Mutating a minibinder against ribosomal protein uS8

The target is the bacterial small ribosomal subunit protein uS8.

Target sequence: MPNLFQGNGFPGSNTGSKKSKLVIIMYINLLTKIKNAQMGKKENIKAVFSKIDEAIVKILSANNYIDGFEKKGRGVKRILDVKLKYIDGKGAINGMKFISKPSRRIYVGYEKIKPVKRGYGMSVVSTPKGVLTNKEAKKEKVGGEMLFEIW

Starting binder sequence: MLEMFISILNEMTHDELFSFYRDILGDPEEYSEEFLQYVKSMSREELRQFLINQFREKLEVLKNQ

Computed backbone of the complex, before any changes:
Amino acid sequence: MPNLFQGNGFPGSNTGSKKSKLVIIMYINLLTKIKNAQMGKKENIKAVFSKIDEAIVKILSANNYIDGFEKKGRGVKRILDVKLKYIDGKGAINGMKFISKPSRRIYVGYEKIKPVKRGYGMSVVSTPKGVLTNKEAKKEKVGGEMLFEIW
Amino acid sequence: MLEMFISILNEMTHDELFSFYRDILGDPEEYSEEFLQYVKSMSREELRQFLINQFREKLEVLKNQ
């Protein structure tokens, strides 16, 4: 049974507790910046490029929480330019809740992944098959670390 | 954000620091395998400082937006 007790269920987790903390800090910073900018009615925000942040903005774009994003710049100067989405003058993101935090990581099997806001929202899960929505994780029958909920 | 980043890096091994660059912070579209091996060849302290400098520069780019 390959359940790595000191691991987080995440491939490569043997190096992972401090690396995972950094990852969580990065995407929480990204999501907070998006939420704050939406409250301020900004058209876009710029964020540090990382693979986790790129994966998250891809999911947000595909699920209509943002209007898209671009990778700009090269090398160390690369950034994500995220276009915020408004529907009838109101931000497309109504709320979000961080589930895993740097001090406390929360893991779930795919069978226990629940709908968010009766299906109107989504959760985002870090799995062995990548960063997925709750619906995708259930379809692929993989569990993982619960990152955040958004609606 | 930089201070929390540095605090965590101070506690990471060489293997952890390298894997963080390889898997998260670096962009494989932008570096060669030769460059990645150069980064791996750094001492732990050199690699820690390299990552701090990388992140500081990324943050400075955002300040000039």

Nothing here was measured in the laboratory: all structures and binding effects are computational predictions.

The first mutant carries F55Q, which is predicted to be detrimental to binding. In the starting design, our reference for now, the binder's Phe55 sits in helix 4 and only grazes the target's Met26 and Val48. Glutamine keeps just the faint Val48 contact. It may be that a polar amide with no hydrogen-bond partner suits this greasy spot poorly, though such light contacts explain little.

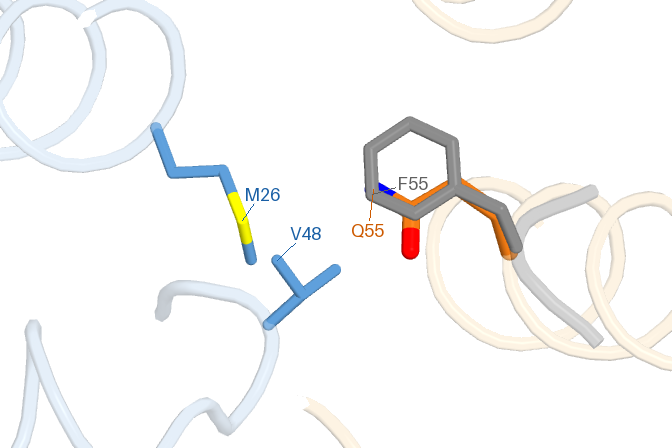
F55Q beside target Met26 and Val48, with the old side chain in gray, the new one in orange and target residues in blue. Only one of the repeated predictions is pictured each time, with dashes for its possible hydrogen bonds; a bond that most other predictions lack is treated as absent in the text.

Once Q54F, E57F and L59E are made, the modelled interaction is greatly strengthened. In binder helix 4, Gln54 and Glu57 lay against the target's loop residue Val76. The pose now shifts, and both phenylalanines rest on target Val48, in a strand, with Phe57 also reaching Lys77. Binder position 59 trades a faint contact with Val48 for one with Asn29. Burying a valine under aromatic rings is a plausible source of the gain, but no single mutation can be credited. This mutant becomes the reference.

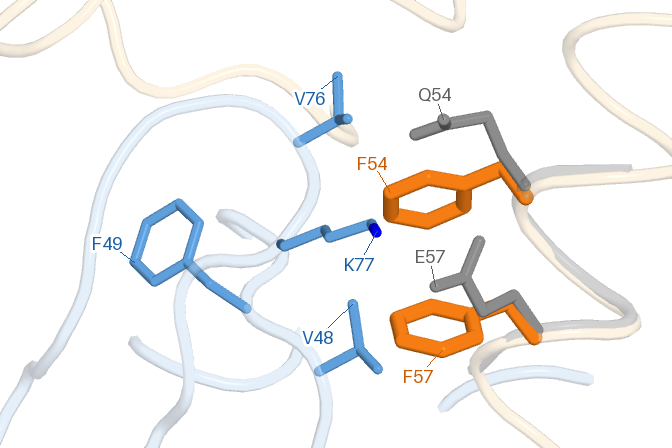
Q54F and E57F with target Val48, Phe49, Val76 and Lys77, the old binder laid onto the new pose.

The K58R mutant is predicted to bind more tightly than the reference. Lys58, in binder helix 4, lies against target Met26 and Val48, forms a salt bridge with Asp53 and hydrogen-bonds to the Val48 backbone. Arginine keeps the packing and the salt bridge, but exchanges that hydrogen bond for bonds to Asn29 and the Met26 backbone. Its broad guanidinium group can serve several partners at once, which probably explains the benefit. K58R is carried forward.

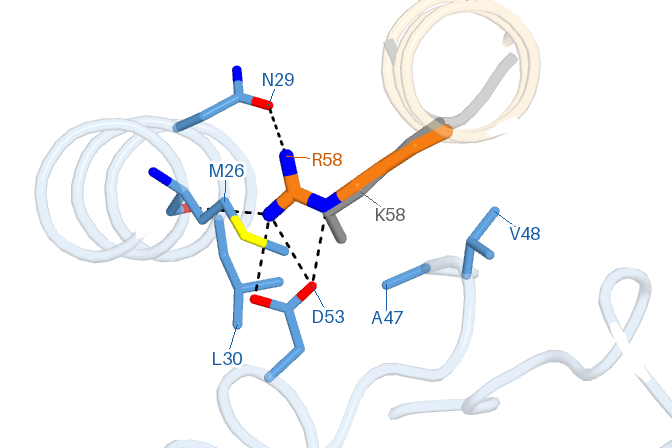
K58R among target Met26, Asn29, Val48 and Asp53.

With E30L present, the binder's hold is expected to stay about the same. The binder's loop residue Glu30 touches target Gly75 and pairs with Arg78, whereas leucine touches Gly75 and Val76. Either the new nonpolar contact offsets the lost salt bridge, or neither matters much. The reference keeps Glu30.

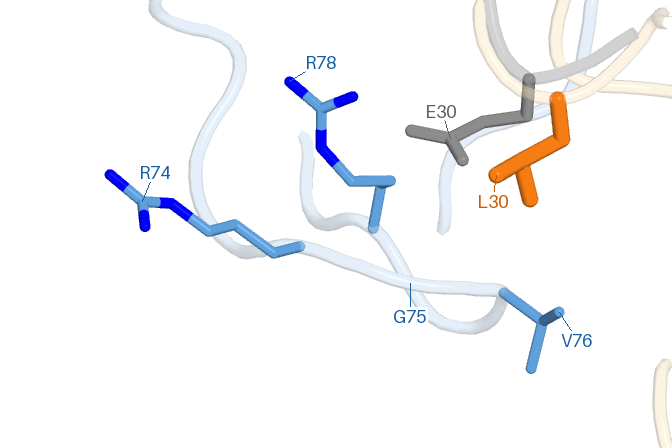
E30L beside target Gly75, Val76 and Arg78.

What D23S and I24T do together, in the model, is reduce binding. In binder helix 2, Asp23 forms a salt bridge with target Lys19, which serine replaces with a hydrogen bond. Binder Ile24 nestles against target Pro2, Lys19, Val23 and Ile52, and makes backbone hydrogen bonds with Lys51 and Ile52. The smaller, more polar threonine retains only the Ile52 packing and the Lys51 bond. Either the lost charge pair or the poorer packing could be responsible, and neither mutation is kept.

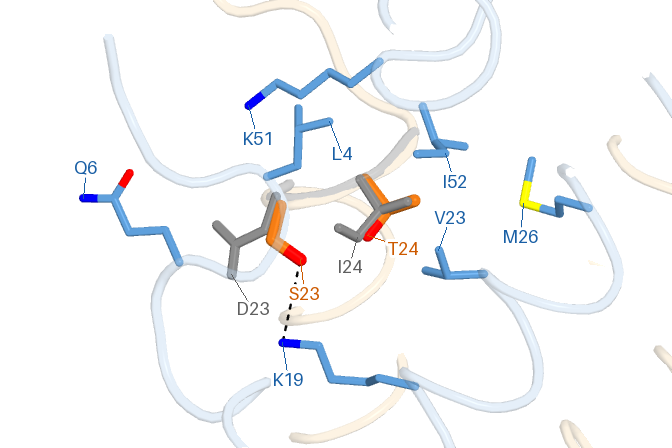
D23S and I24T with target Lys19, Val23, Lys51 and Ile52.

The predicted affinity of the K63E mutant comes out about even with the reference. Lys63, in binder helix 4, only brushes target Lys33, and glutamate turns this into a salt bridge. Elsewhere, however, binder Asp23 loses its bridge to target Lys19. A new charge pair need not be a net gain, and the reference stays.

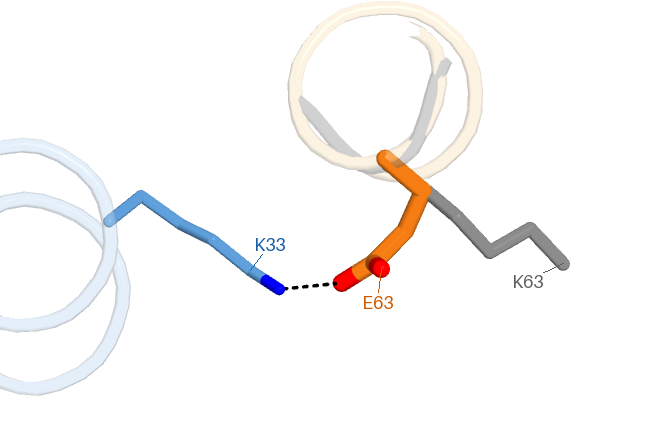
K63E next to target Lys33.

As far as binding goes, E16Y is predicted to be detrimental. Glu16, in binder helix 2, touches target Thr15 and forms a salt bridge with Lys18. Tyrosine gives up that bridge, leans on Thr15 and Lys19, and hydrogen-bonds to the Thr15 backbone. Meanwhile binder Asp23 loses target Lys19, and binder Ile24 loses Val23. The bulky ring may be unsettling its neighbours along the helix, and it is not kept.

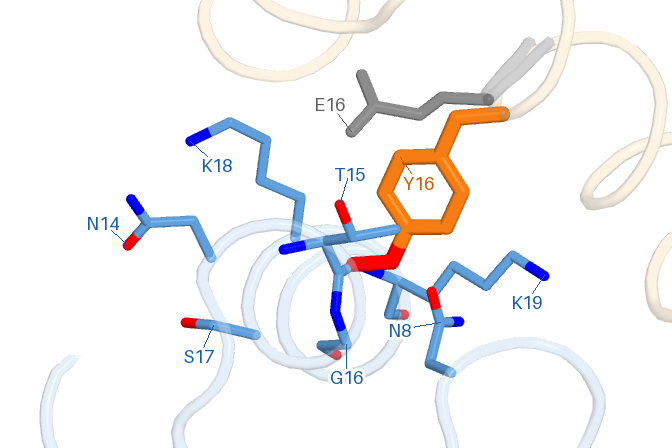
E16Y with target Thr15, Lys18 and Lys19.

When E16D is made instead, the modelled interaction is roughly preserved. The shorter acid touches and hydrogen-bonds to target Thr15, but no longer pairs with Lys18, and binder Asp23 again loses target Lys19. Since both salt bridges can go at no clear cost, tyrosine's penalty more likely came from its bulk, its lack of charge or the disturbed packing of binder Ile24. Glu16 remains in the reference.

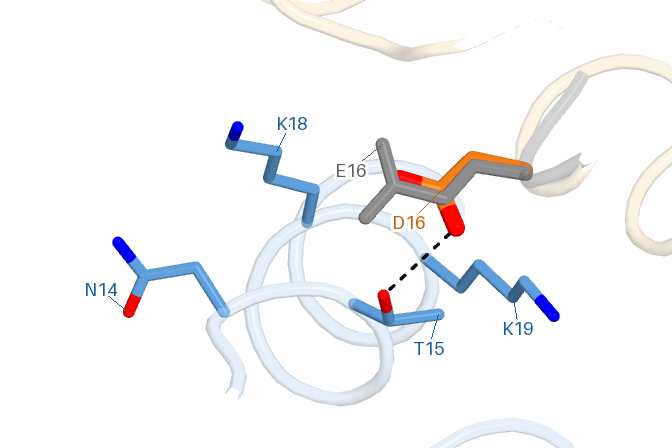
E16D with target Thr15 and Lys18.

The mutant combining G26A and F55Q is predicted to bind more tightly than the reference. Binder position 26, in a loop, only skims target Phe49 and Lys51 as either glycine or alanine. Binder Phe55, which by now rests on target Met26, gives way to a glutamine that hydrogen-bonds to Asn29, and binder Phe5 and Leu9 regain contact with target Leu22. Recall that F55Q alone was unfavorable in the starting design, where it found no such partner. The changed surroundings may now suit it, or alanine may steady the loop; the pair cannot be separated. Both enter the reference.

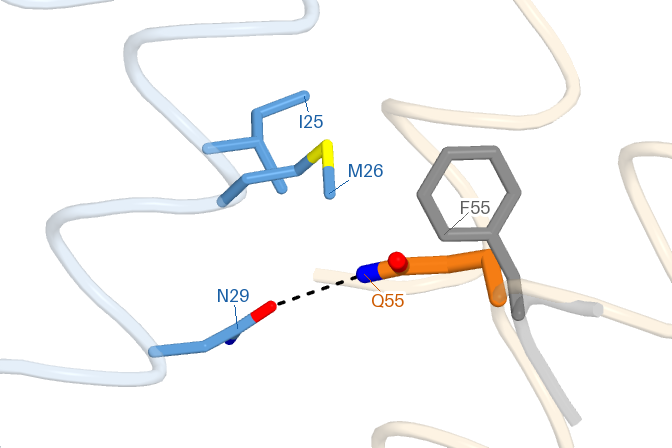
F55Q with target Ile25, Met26 and Asn29.

With L25R present, the binder's hold is expected to loosen sharply. Leu25, in binder helix 2, packs against target Met26 and makes a backbone hydrogen bond with Lys51. Arginine makes no stable contact, and the neighbouring binder Ile24 loses its packing on Lys19 and Val23 and its backbone bond with Ile52. A long, charged side chain apparently cannot stand in for leucine here, and the damage spreads. Leu25 is retained.

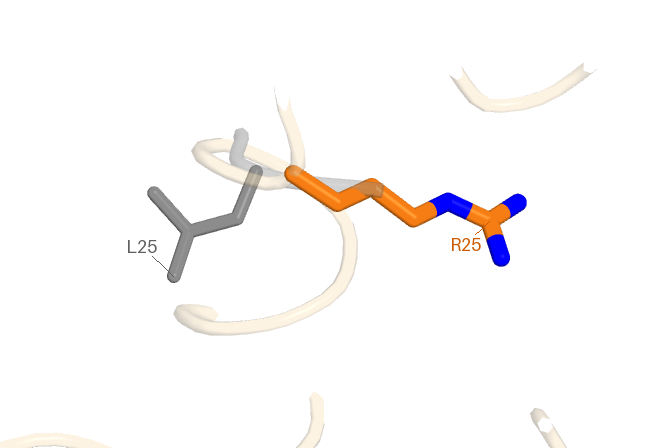
L25R, with the old binder laid onto the new pose and no target residue close enough to draw.

What L9V, E11Y and F35R do, in the model, is leave binding much as it was. In binder helix 1, valine still touches target Leu22 as Leu9 did, while Tyr11 only grazes Lys18, to which Glu11 made a backbone hydrogen bond. In binder helix 3, Phe35 hardly reached target Val76, and arginine has no lasting contact. These positions seem tolerant, although opposing effects could cancel. The reference is unchanged.

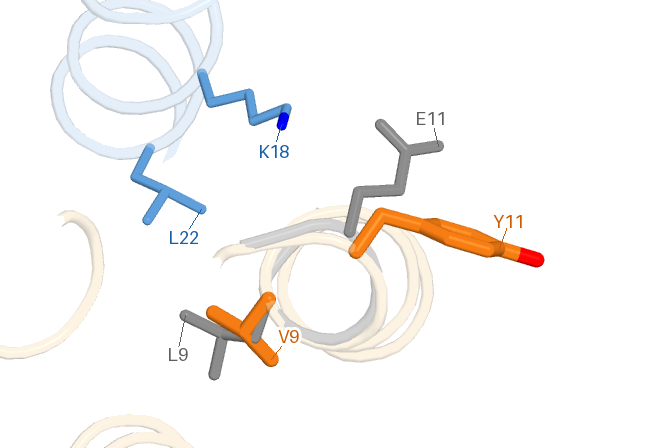
L9V and E11Y with target Lys18 and Leu22.

The predicted affinity of the E29A mutant comes out about level with the reference. The binder's loop residue Glu29 forms a salt bridge with target Lys71, whereas alanine makes no persistent contact. The bridge seems dispensable, perhaps because binder Asp27 also pairs with Lys71. The mutation is not carried forward.

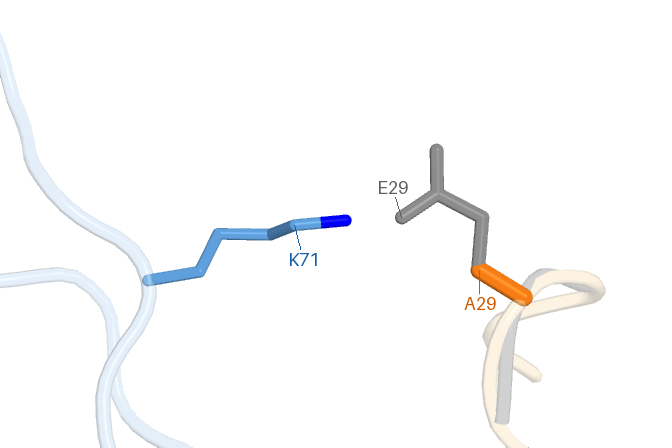
E29A near target Lys71.

Taken together, F5I, I24M and D27P are predicted to be severely detrimental to binding. In binder helix 1, isoleucine keeps the contacts of Phe5 with target Leu22 and Ile25 but misses Met26. Binder Met24 preserves the contacts of isoleucine and adds target Pro2 and Leu4. In the binder's loop, Pro27 still touches target Phe49 but loses the salt bridges of Asp27 to Lys71 and Arg78, and binder Leu25 loses its backbone bond with Lys51. Proline, uncharged and restrictive to the backbone, is a reasonable suspect, but the blame cannot be assigned. None of the three is kept.

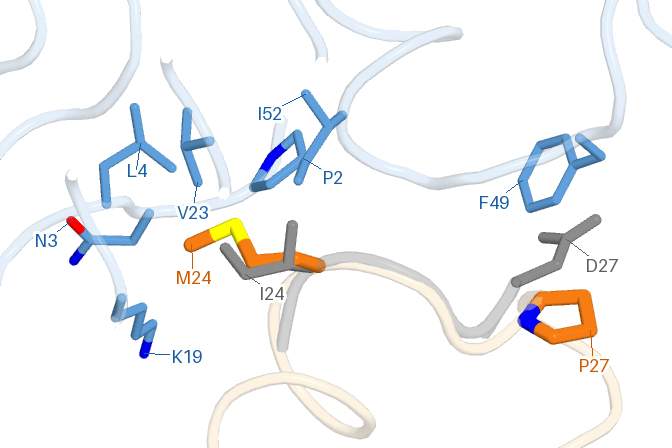
I24M and D27P with target Pro2, Leu4, Lys19, Val23, Phe49 and Ile52.

Once F54Y is made, the modelled interaction stays essentially as in the reference. The binder's ring still covers target Val48, and the added hydroxyl can account for a new hydrogen bond to the Phe49 backbone. That bond brings no clear gain, possibly because it only replaces bonds to water. Phe54 stays.

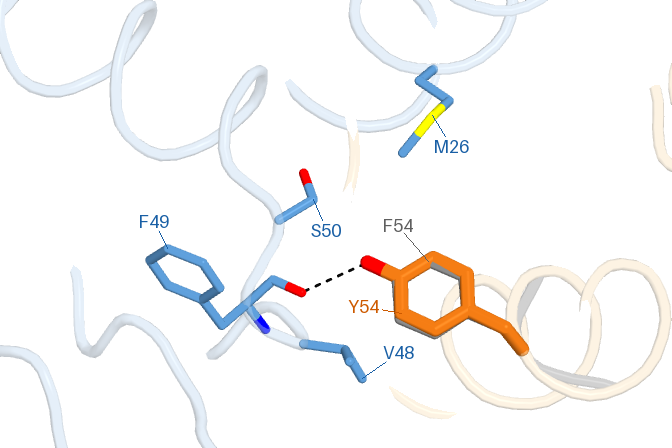
F54Y with target Val48 and Phe49.

The A26M mutant is predicted to bind about as tightly as the reference. Like alanine, methionine in this binder loop scarcely touches target Phe49 and Lys51. The longer side chain seems to find nothing to fill, and the reference keeps Ala26.

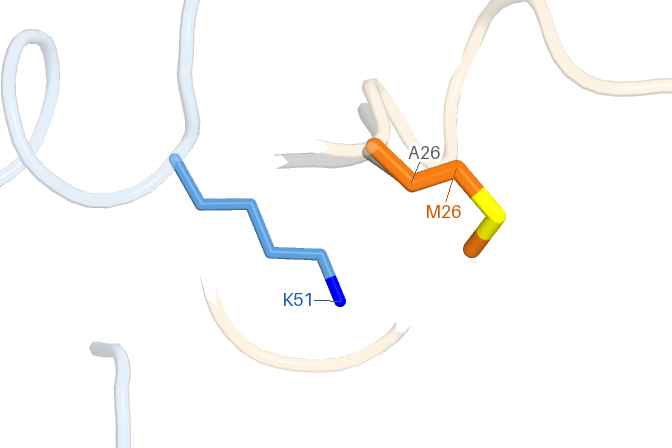
A26M near target Lys51.

With F20R, I24L and Q65N present, the binder's hold is expected to loosen drastically. In the reference, binder Phe20 rests on target Leu22, and binder Ile24 packs against Lys19, Val23 and Ile52. The binder's terminal Gln65 touches target Lys33, Ile45 and Lys46, with hydrogen bonds to both lysines. The mutant cannot be placed reliably on the target, so there are no new contacts to interpret. Putting a charge against Leu22 could be costly, but so could either other change. The mutant is set aside.

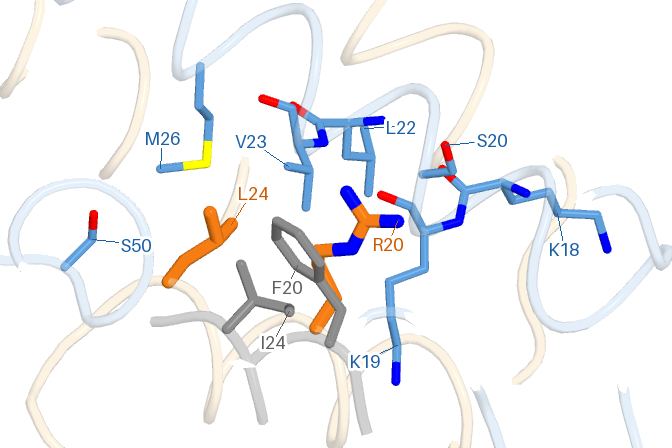
F20R and I24L with target Lys19, Leu22, Val23 and Met26, the mutant laid onto the earlier design's pose.

The best design overall carries G26A, Q54F, F55Q, E57F, K58R and L59E. It is predicted to bind far better than the starting design, and its interface is modelled with confidence.

Final binder sequence: MLEMFISILNEMTHDELFSFYRDILADPEEYSEEFLQYVKSMSREELRQFLINFQRFREEVLKNQ

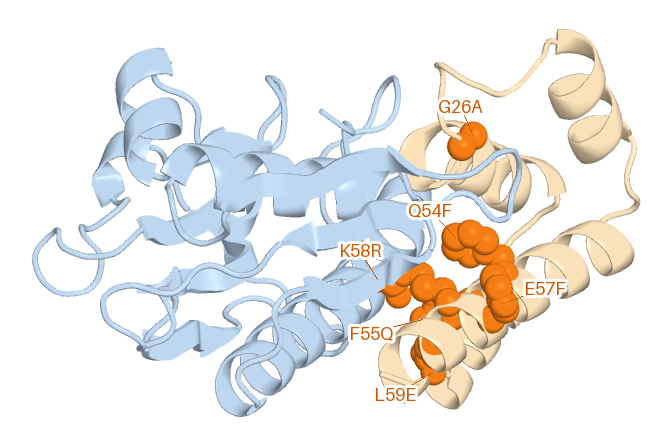
The whole final complex, with the target in pale blue, the binder in pale orange and side chains that differ from the start as orange spheres.

The predictions favor a binder that covers the target's nonpolar patches and gives its polar groups definite partners. In binder helix 4, that means aromatic rings at 54 and 57 over target Val48, with phenylalanine or tyrosine serving equally at 54, and arginine at 58 linking target Met26, Asn29 and Asp53. Glutamine at binder position 55 is favored only in the later setting, alongside Ala26, where it reaches target Asn29.

In binder helix 2, the predictions favor keeping Leu25 against target Met26 and Ile24 against Val23 and Ile52, along with their backbone hydrogen bonds. Every mutant that altered Ile24 fared worse, though each carried other changes. Binder Phe5 and Phe20, on target Leu22, and Asp27, between target Lys71 and Arg78, are worth keeping on similarly indirect evidence.

The changes to avoid are arginine at binder position 25, tyrosine at 16 and, less certainly, proline at 27 or a charge at 20. Individual salt bridges from binder positions 16, 29, 30 and 63 make little predicted difference, so hydrophobic packing and the backbone bonds beside it deserve priority over extra charge pairs at the edges.